Fitting a nanobody to a stress-response A/B barrel protein

The site on this target, a stress-response A/B barrel domain-containing protein from an unclassified Polynucleobacter, mixes nonpolar side chains with small polar groups and charges. Covering nonpolar surface is generally favorable, but burying a charge without a partner is costly, and a binder must manage both in one small area. All structures and outcomes here come from computer predictions assessed at the interface, and none is measured.

Target sequence: MKSTVANVAGYHHVSIYQLLPTALGASRTENTVKLRNWLNQIVANSPEIIGFELIQGNDSSDSANNILMRVVYRNTDGLAKTRSNPEHQKMMAWFSQVSDSKRMNVDYWVSA

Starting nanobody: EVQLVESGGGLVQAGGSLRLSCVASGINIGRLDLAWYRQPPGNERDWVATIDEDSTDYADSVKGRFTVSRDNAKNTLYLQMNSLEPEDTATYYCWDDFIEIWGQGTLVTVSS

Numbering runs sequentially along each chain, with no antibody scheme. The target's site comprises helical residues R83, Q89, M92, A93, F95 and S96, strand residues H13, S15 and Y17, and a loop from S99 to R103. Every replacement is in the nanobody, and each variant is built on and compared with the working design, the best so far.

1. Q: In the starting nanobody, D33 in CDR1 grazes target S101, and I101 in CDR3 grazes target R83 and Q89. What does D33R+I101L do? A: The variant is a better predicted binder and becomes the working design. R33 has no steady contact, and L101 only brushes Q89. Elsewhere, binder E100 gains a hydrogen bond to target H13 and binder F98 reaches target S99, while binder D52 loses its salt bridge to target K102 and binder I99 leaves target A93. The benefit may be indirect, and neither replacement can be credited alone.

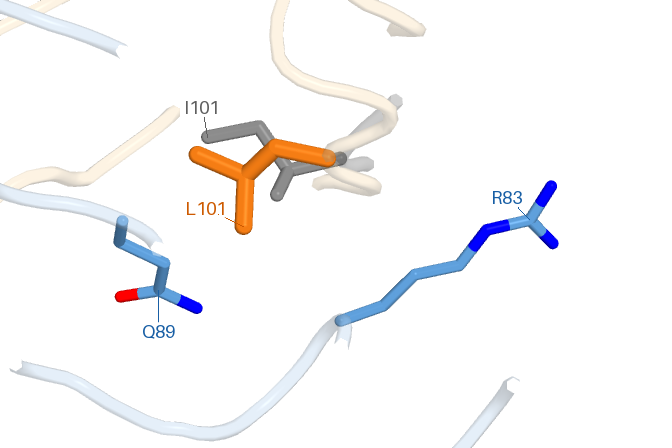
I101L beside target R83 and Q89, with the old side chain gray, the new one orange and target residues blue. In every panel, a dashed line is a polar contact in that particular model; the discussion ignores those that don't recur across predictions.

2. Q: I27 in CDR1 rests against target A93, while F98 in CDR3 nestles among target Y17, M92, F95, S96, S99 and S101. How does I27F+F98I fare? A: The modelled interface deteriorates sharply, and no reliable binding position emerges. Isoleucine is nonpolar but lacks the reach and flat face of a ring, so it may underfill the space. A bulkier residue at position 27 could also contribute.

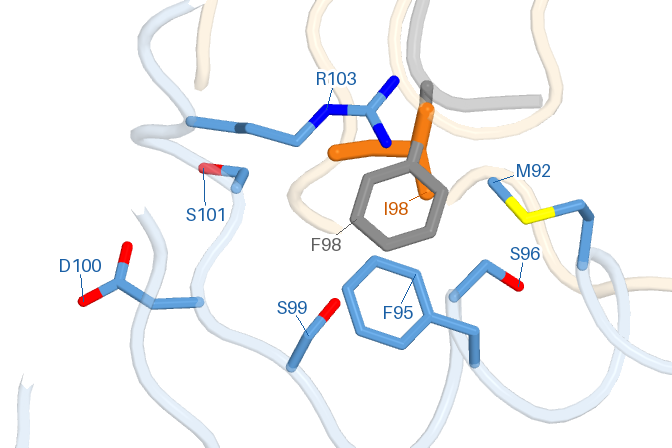
F98I with target M92, F95, S96, S99, D100, S101 and R103.

3. Q: R31 in CDR1 hydrogen-bonds to the backbone of target S99 and, through its own backbone, to target S101. F98 lies between that loop and target M92 and F95. What follows from R31Y+F98L? A: This is a far poorer predicted binder, which cannot be placed with confidence. Tyrosine probably cannot reproduce arginine's side-chain hydrogen bonding, and leucine removes the aromatic ring. Either loss could be responsible.

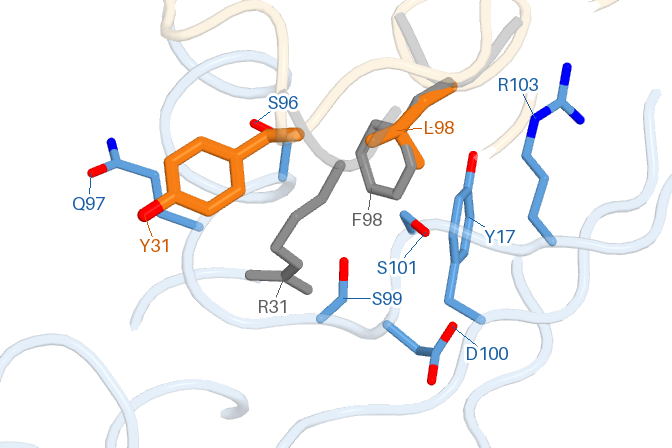
R31Y+F98L laid onto the working design's pose, with target Y17, S96, Q97, S99, D100, S101 and R103.

4. Q: D54 in CDR2 makes only glancing contact with target K102. What is the effect of D54S? A: The variant is expected to be a weaker binder. S54 has no steady contact, binder F98 loses target S101, and binder I99 trades target Q89 for A93. The aspartate may offer a useful attraction to the lysine even without a salt bridge, since opposite charges act over a distance.

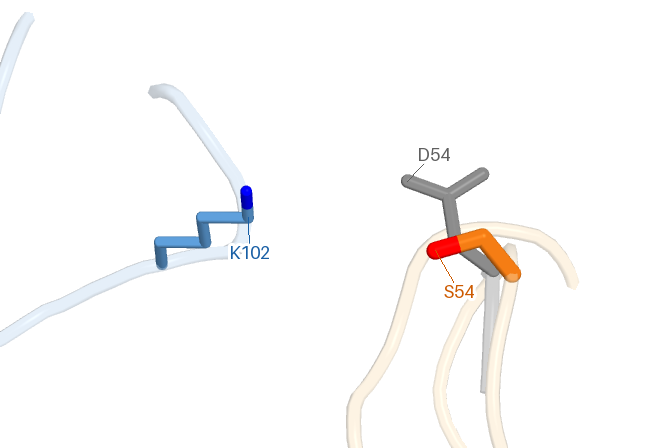
D54S near target K102.

5. Q: In CDR3, I99 leans on target Q89 and M92, and E100 forms salt bridges with target R83 and R103 and a hydrogen bond with target H13. What happens with I99E+E100N? A: The modelled interface deteriorates badly, leaving the binding position uncertain. Neutral asparagine cannot form the salt bridges, and the negative charge now falls on a position that faced methionine. Both changes plausibly hurt, but their effects cannot be separated.

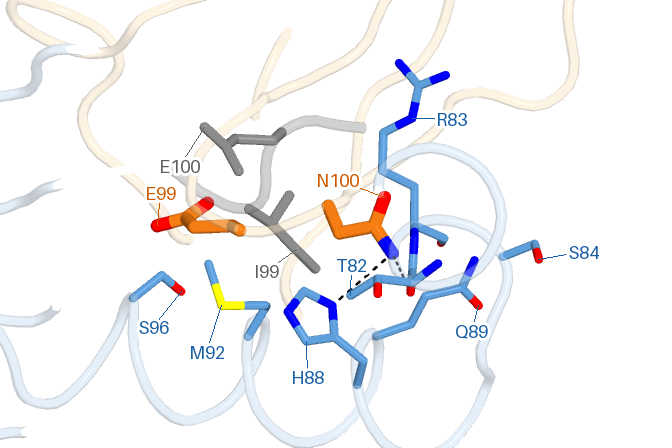
I99E+E100N with target T82, R83, S84, H88, Q89, M92 and S96.

6. Q: G26 in CDR1 just brushes target A93, and F98 sits against target Y17, M92, F95 and nearby serines. How does G26Y+F98L compare? A: It is expected to be a much weaker binder, and the prediction settles on no dependable arrangement. Loss of the F98 ring is again a suspect, although replacing a flexible glycine with tyrosine could also distort CDR1.

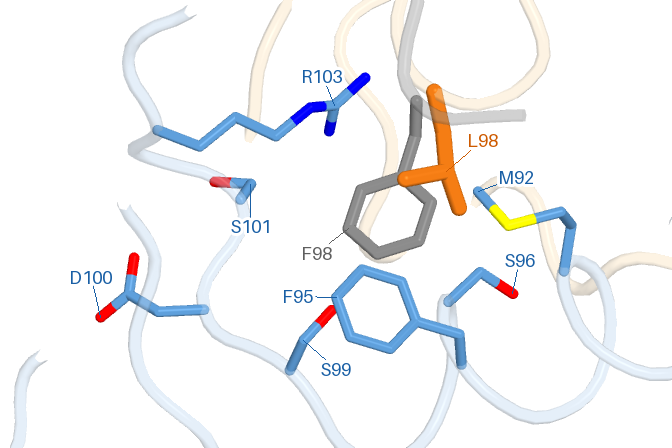
F98L with target M92, F95, S96, S99, D100, S101 and R103.

7. Q: In CDR3, I99 contacts target Q89 and M92, while L101 skims Q89. What does I99M+L101I bring? A: Predicted binding is essentially unchanged, and the working design stays. M99 keeps both partners and adds target A93, while I101 lightly touches target R83 and Q89. These positions seem to tolerate similar nonpolar side chains, and an added contact need not be an improvement.

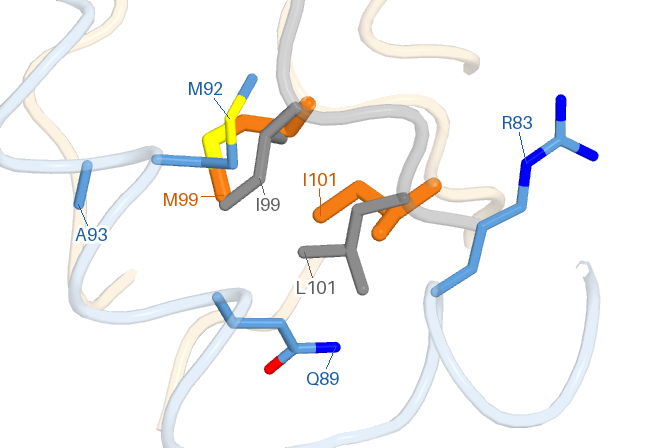
I99M+L101I with target R83, Q89, M92 and A93.

8. Q: L32 in CDR1 lies against target S101, and L101 in CDR3 skims target Q89. What comes of L32H+L101I? A: The modelled interface improves, and this becomes the working design. H32 lightly touches target S96 and S101, and the restored I101 settles against Q89. Binder W95 now meets target R83, while binder F98 loses target S99 and binder I99 loses Q89. Polar histidine may suit its serine neighbors. L101I also appears in the neutral variant 7, which hints at a role for H32 without isolating it.

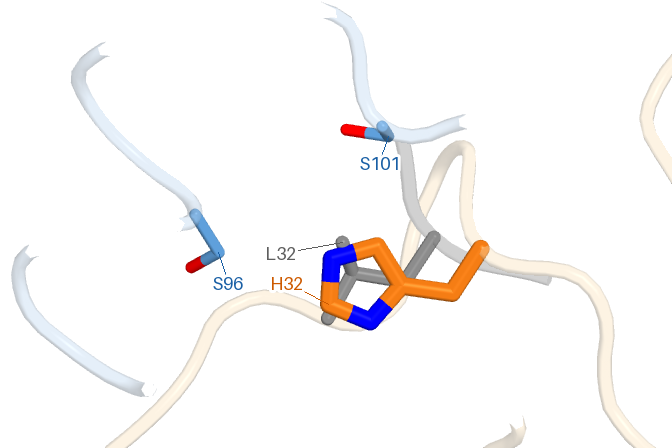
L32H beside target S96 and S101.

9. Q: F98 now contacts target Y17, M92, F95, S96, S101 and K102, and its CDR3 neighbor I99 contacts M92. What is the result of F98P+I99L? A: The variant is a much poorer predicted binder, with no trustworthy placement. Proline removes the aromatic ring and constrains the backbone, which seems likelier to matter than the mild change from isoleucine to leucine.

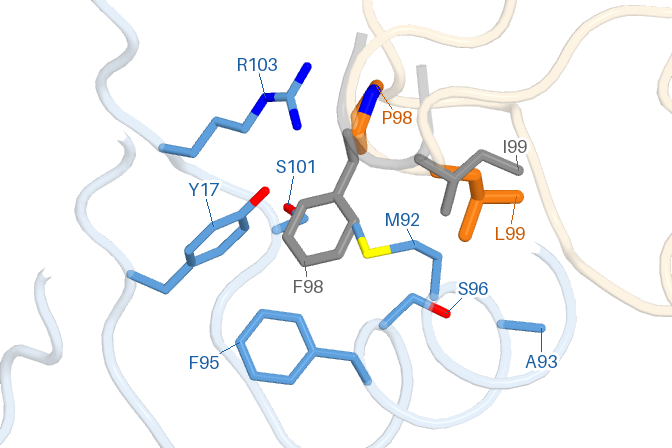
F98P+I99L with target Y17, M92, A93, F95, S96, S101 and R103.

10. Q: G26 still grazes target A93, and F98 still lies among target Y17, M92, F95 and their polar neighbors. How does G26Y+F98L behave in the updated working design? A: Again the modelled interface deteriorates greatly, but this time there are contacts to examine. Y26 finds no steady partner. L98 touches target S96 and makes a backbone hydrogen bond to target R103, but misses Y17, M92 and F95. This suggests that leucine cannot fill the ring's place, though G26Y may share the blame.

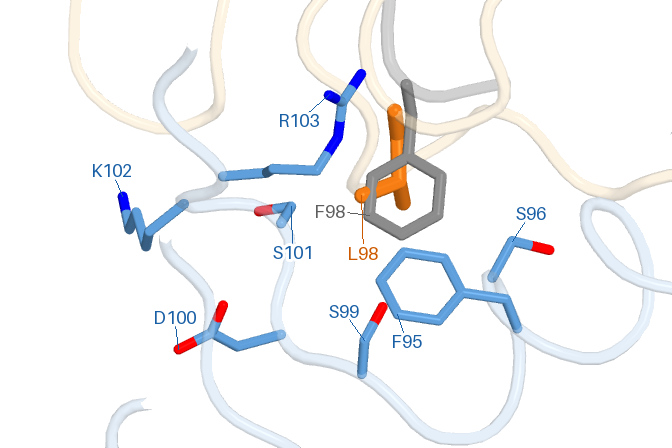
F98L with target F95, S96, S99, D100, S101, K102 and R103.

11. Q: In CDR3, F98 reaches target Y17, M92 and F95, and I101 rests on target Q89. What about F98V+I101L? A: A far weaker binder is expected. L101 keeps Q89, but V98 manages only contact with target S96 and a backbone hydrogen bond to target R103. Binder D97 also loses its salt bridge to R103. Since leucine at position 101 is tolerated earlier, the small valine is the likelier cause.

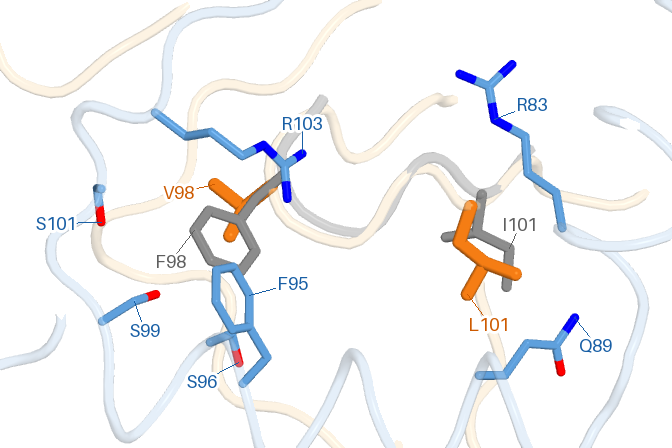
F98V+I101L with target R83, Q89, F95, S96, S99, S101 and R103.

12. Q: W95 in CDR3 lies against target R83. What does W95Y do? A: This single replacement gives a far poorer predicted binder. Y95 makes no steady contact with the target. Tryptophan's larger ring system probably reaches the arginine where tyrosine cannot, and it may also support the shape of CDR3.

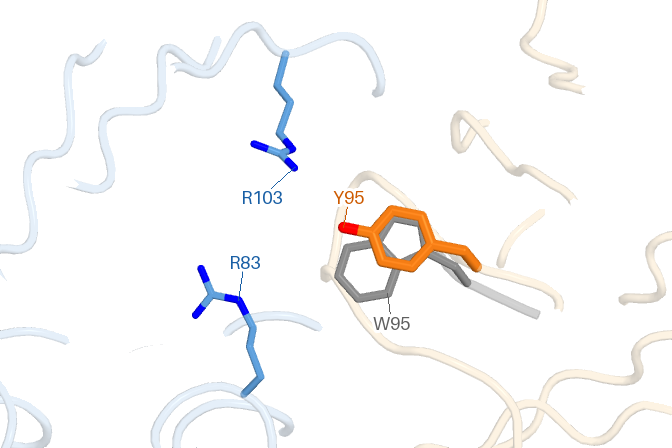
W95Y with target R83 and R103.

13. Q: G30 in CDR1 has no steady contact with the target. How does G30S fare? A: The variant is expected to be a stronger binder and becomes the working design. S30 has no steady partner either, so its contacts do not explain the gain. Serine allows fewer backbone conformations than glycine and might steady the loop.

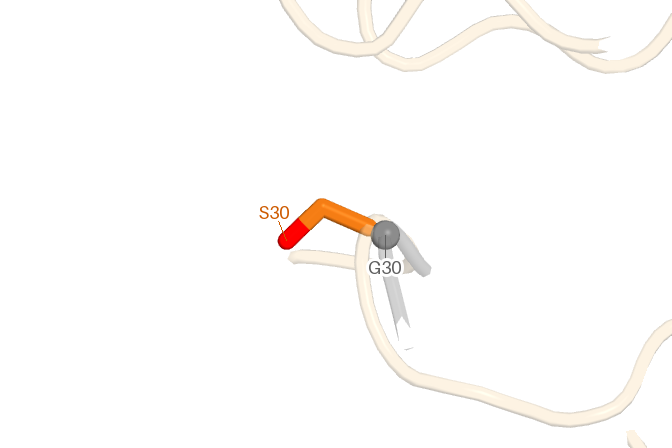
G30S, with no target residue close enough to be drawn.

14. Q: D97 in CDR3 holds target R103 through both a salt bridge and a backbone hydrogen bond. What follows from D97F? A: The modelled interface deteriorates severely. F97 keeps the backbone bond but cannot form the salt bridge. Binder R31 swaps packing against target S101 for a backbone hydrogen bond, and binder F98 loses target K102. With only one replacement involved, the missing negative charge is the likely reason, perhaps compounded by the added bulk.

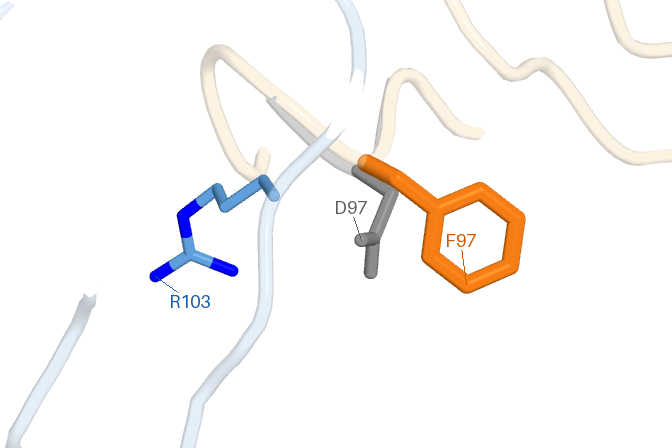
D97F beside target R103.

15. Q: D97 pairs with target R103, and F98 is surrounded by target Y17, M92, F95, S96 and the adjoining loop. What is the effect of D97W+F98S? A: This is a much poorer predicted binder, and its position on the target is unresolved. The charge at position 97 and the ring at position 98 disappear together, and a tryptophan next door apparently cannot stand in for the phenylalanine.

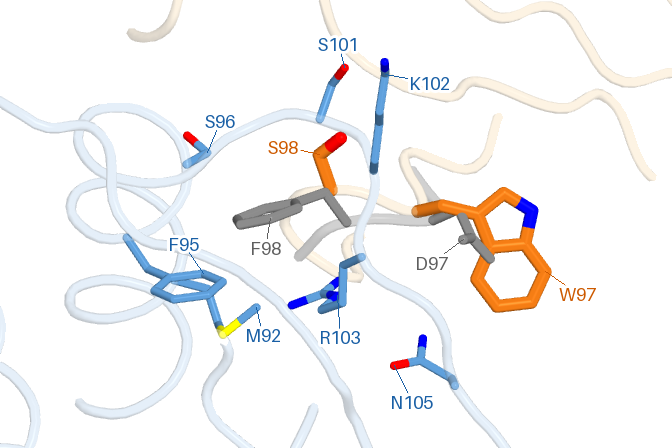
D97W+F98S with target M92, F95, S96, S101, K102, R103 and N105.

16. Q: H32 in CDR1 brushes target S96 and S101, and I99 in CDR3 rests on target M92. What happens with H32L+I99E? A: The variant is expected to be a far weaker binder, and no convincing complex is predicted. Earlier working designs accommodate L32, so suspicion falls mainly on E99. As in variant 5, it would put a charge against a nonpolar methionine.

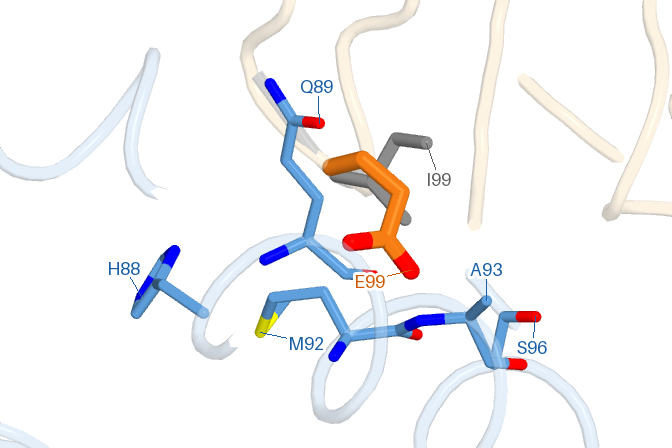
I99E laid onto the working design's pose, with target H88, Q89, M92, A93 and S96.

The best design overall is variant 13, which carries G30S+L32H+D33R and has isoleucine back at position 101. It is a far better predicted binder than the start, with a confidently modelled interface.

Final sequence: EVQLVESGGGLVQAGGSLRLSCVASGINISRHRLAWYRQPPGNERDWVATIDEDSTDYADSVKGRFTVSRDNAKNTLYLQMNSLEPEDTATYYCWDDFIEIWGQGTLVTVSS

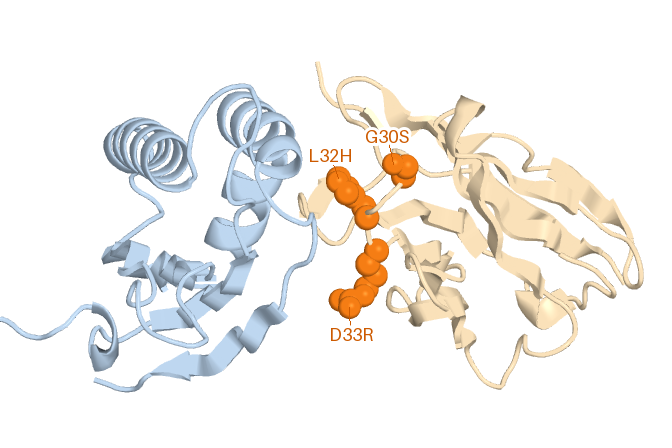
The final complex, with the target pale blue, the binder pale orange and side chains that differ from the start as orange spheres.

The predictions favor a CDR3 that answers both the nonpolar and the charged parts of this site. Binder F98 supplies an aromatic ring against target Y17, M92 and F95. Every variant lacking it fares far worse, although each carries a second replacement. Acidic D97 pairs with target R103, acidic E100 meets target R83, R103 and H13, and the large W95 lies against R83. Position 99 suits a nonpolar side chain, isoleucine or methionine, beside target M92, and position 101 accepts isoleucine or leucine near target Q89.

Around this core, the favored design keeps V2 on target Q89, I27 on target A93, R31 hydrogen-bonded to the backbone of target D100, and D54 in CDR2. Its gains come with CDR1 replacements that touch the target lightly or not at all. The predictions argue against shrinking F98 or W95, removing the negative charge at binder positions 54, 97 or 100, and introducing one at position 99.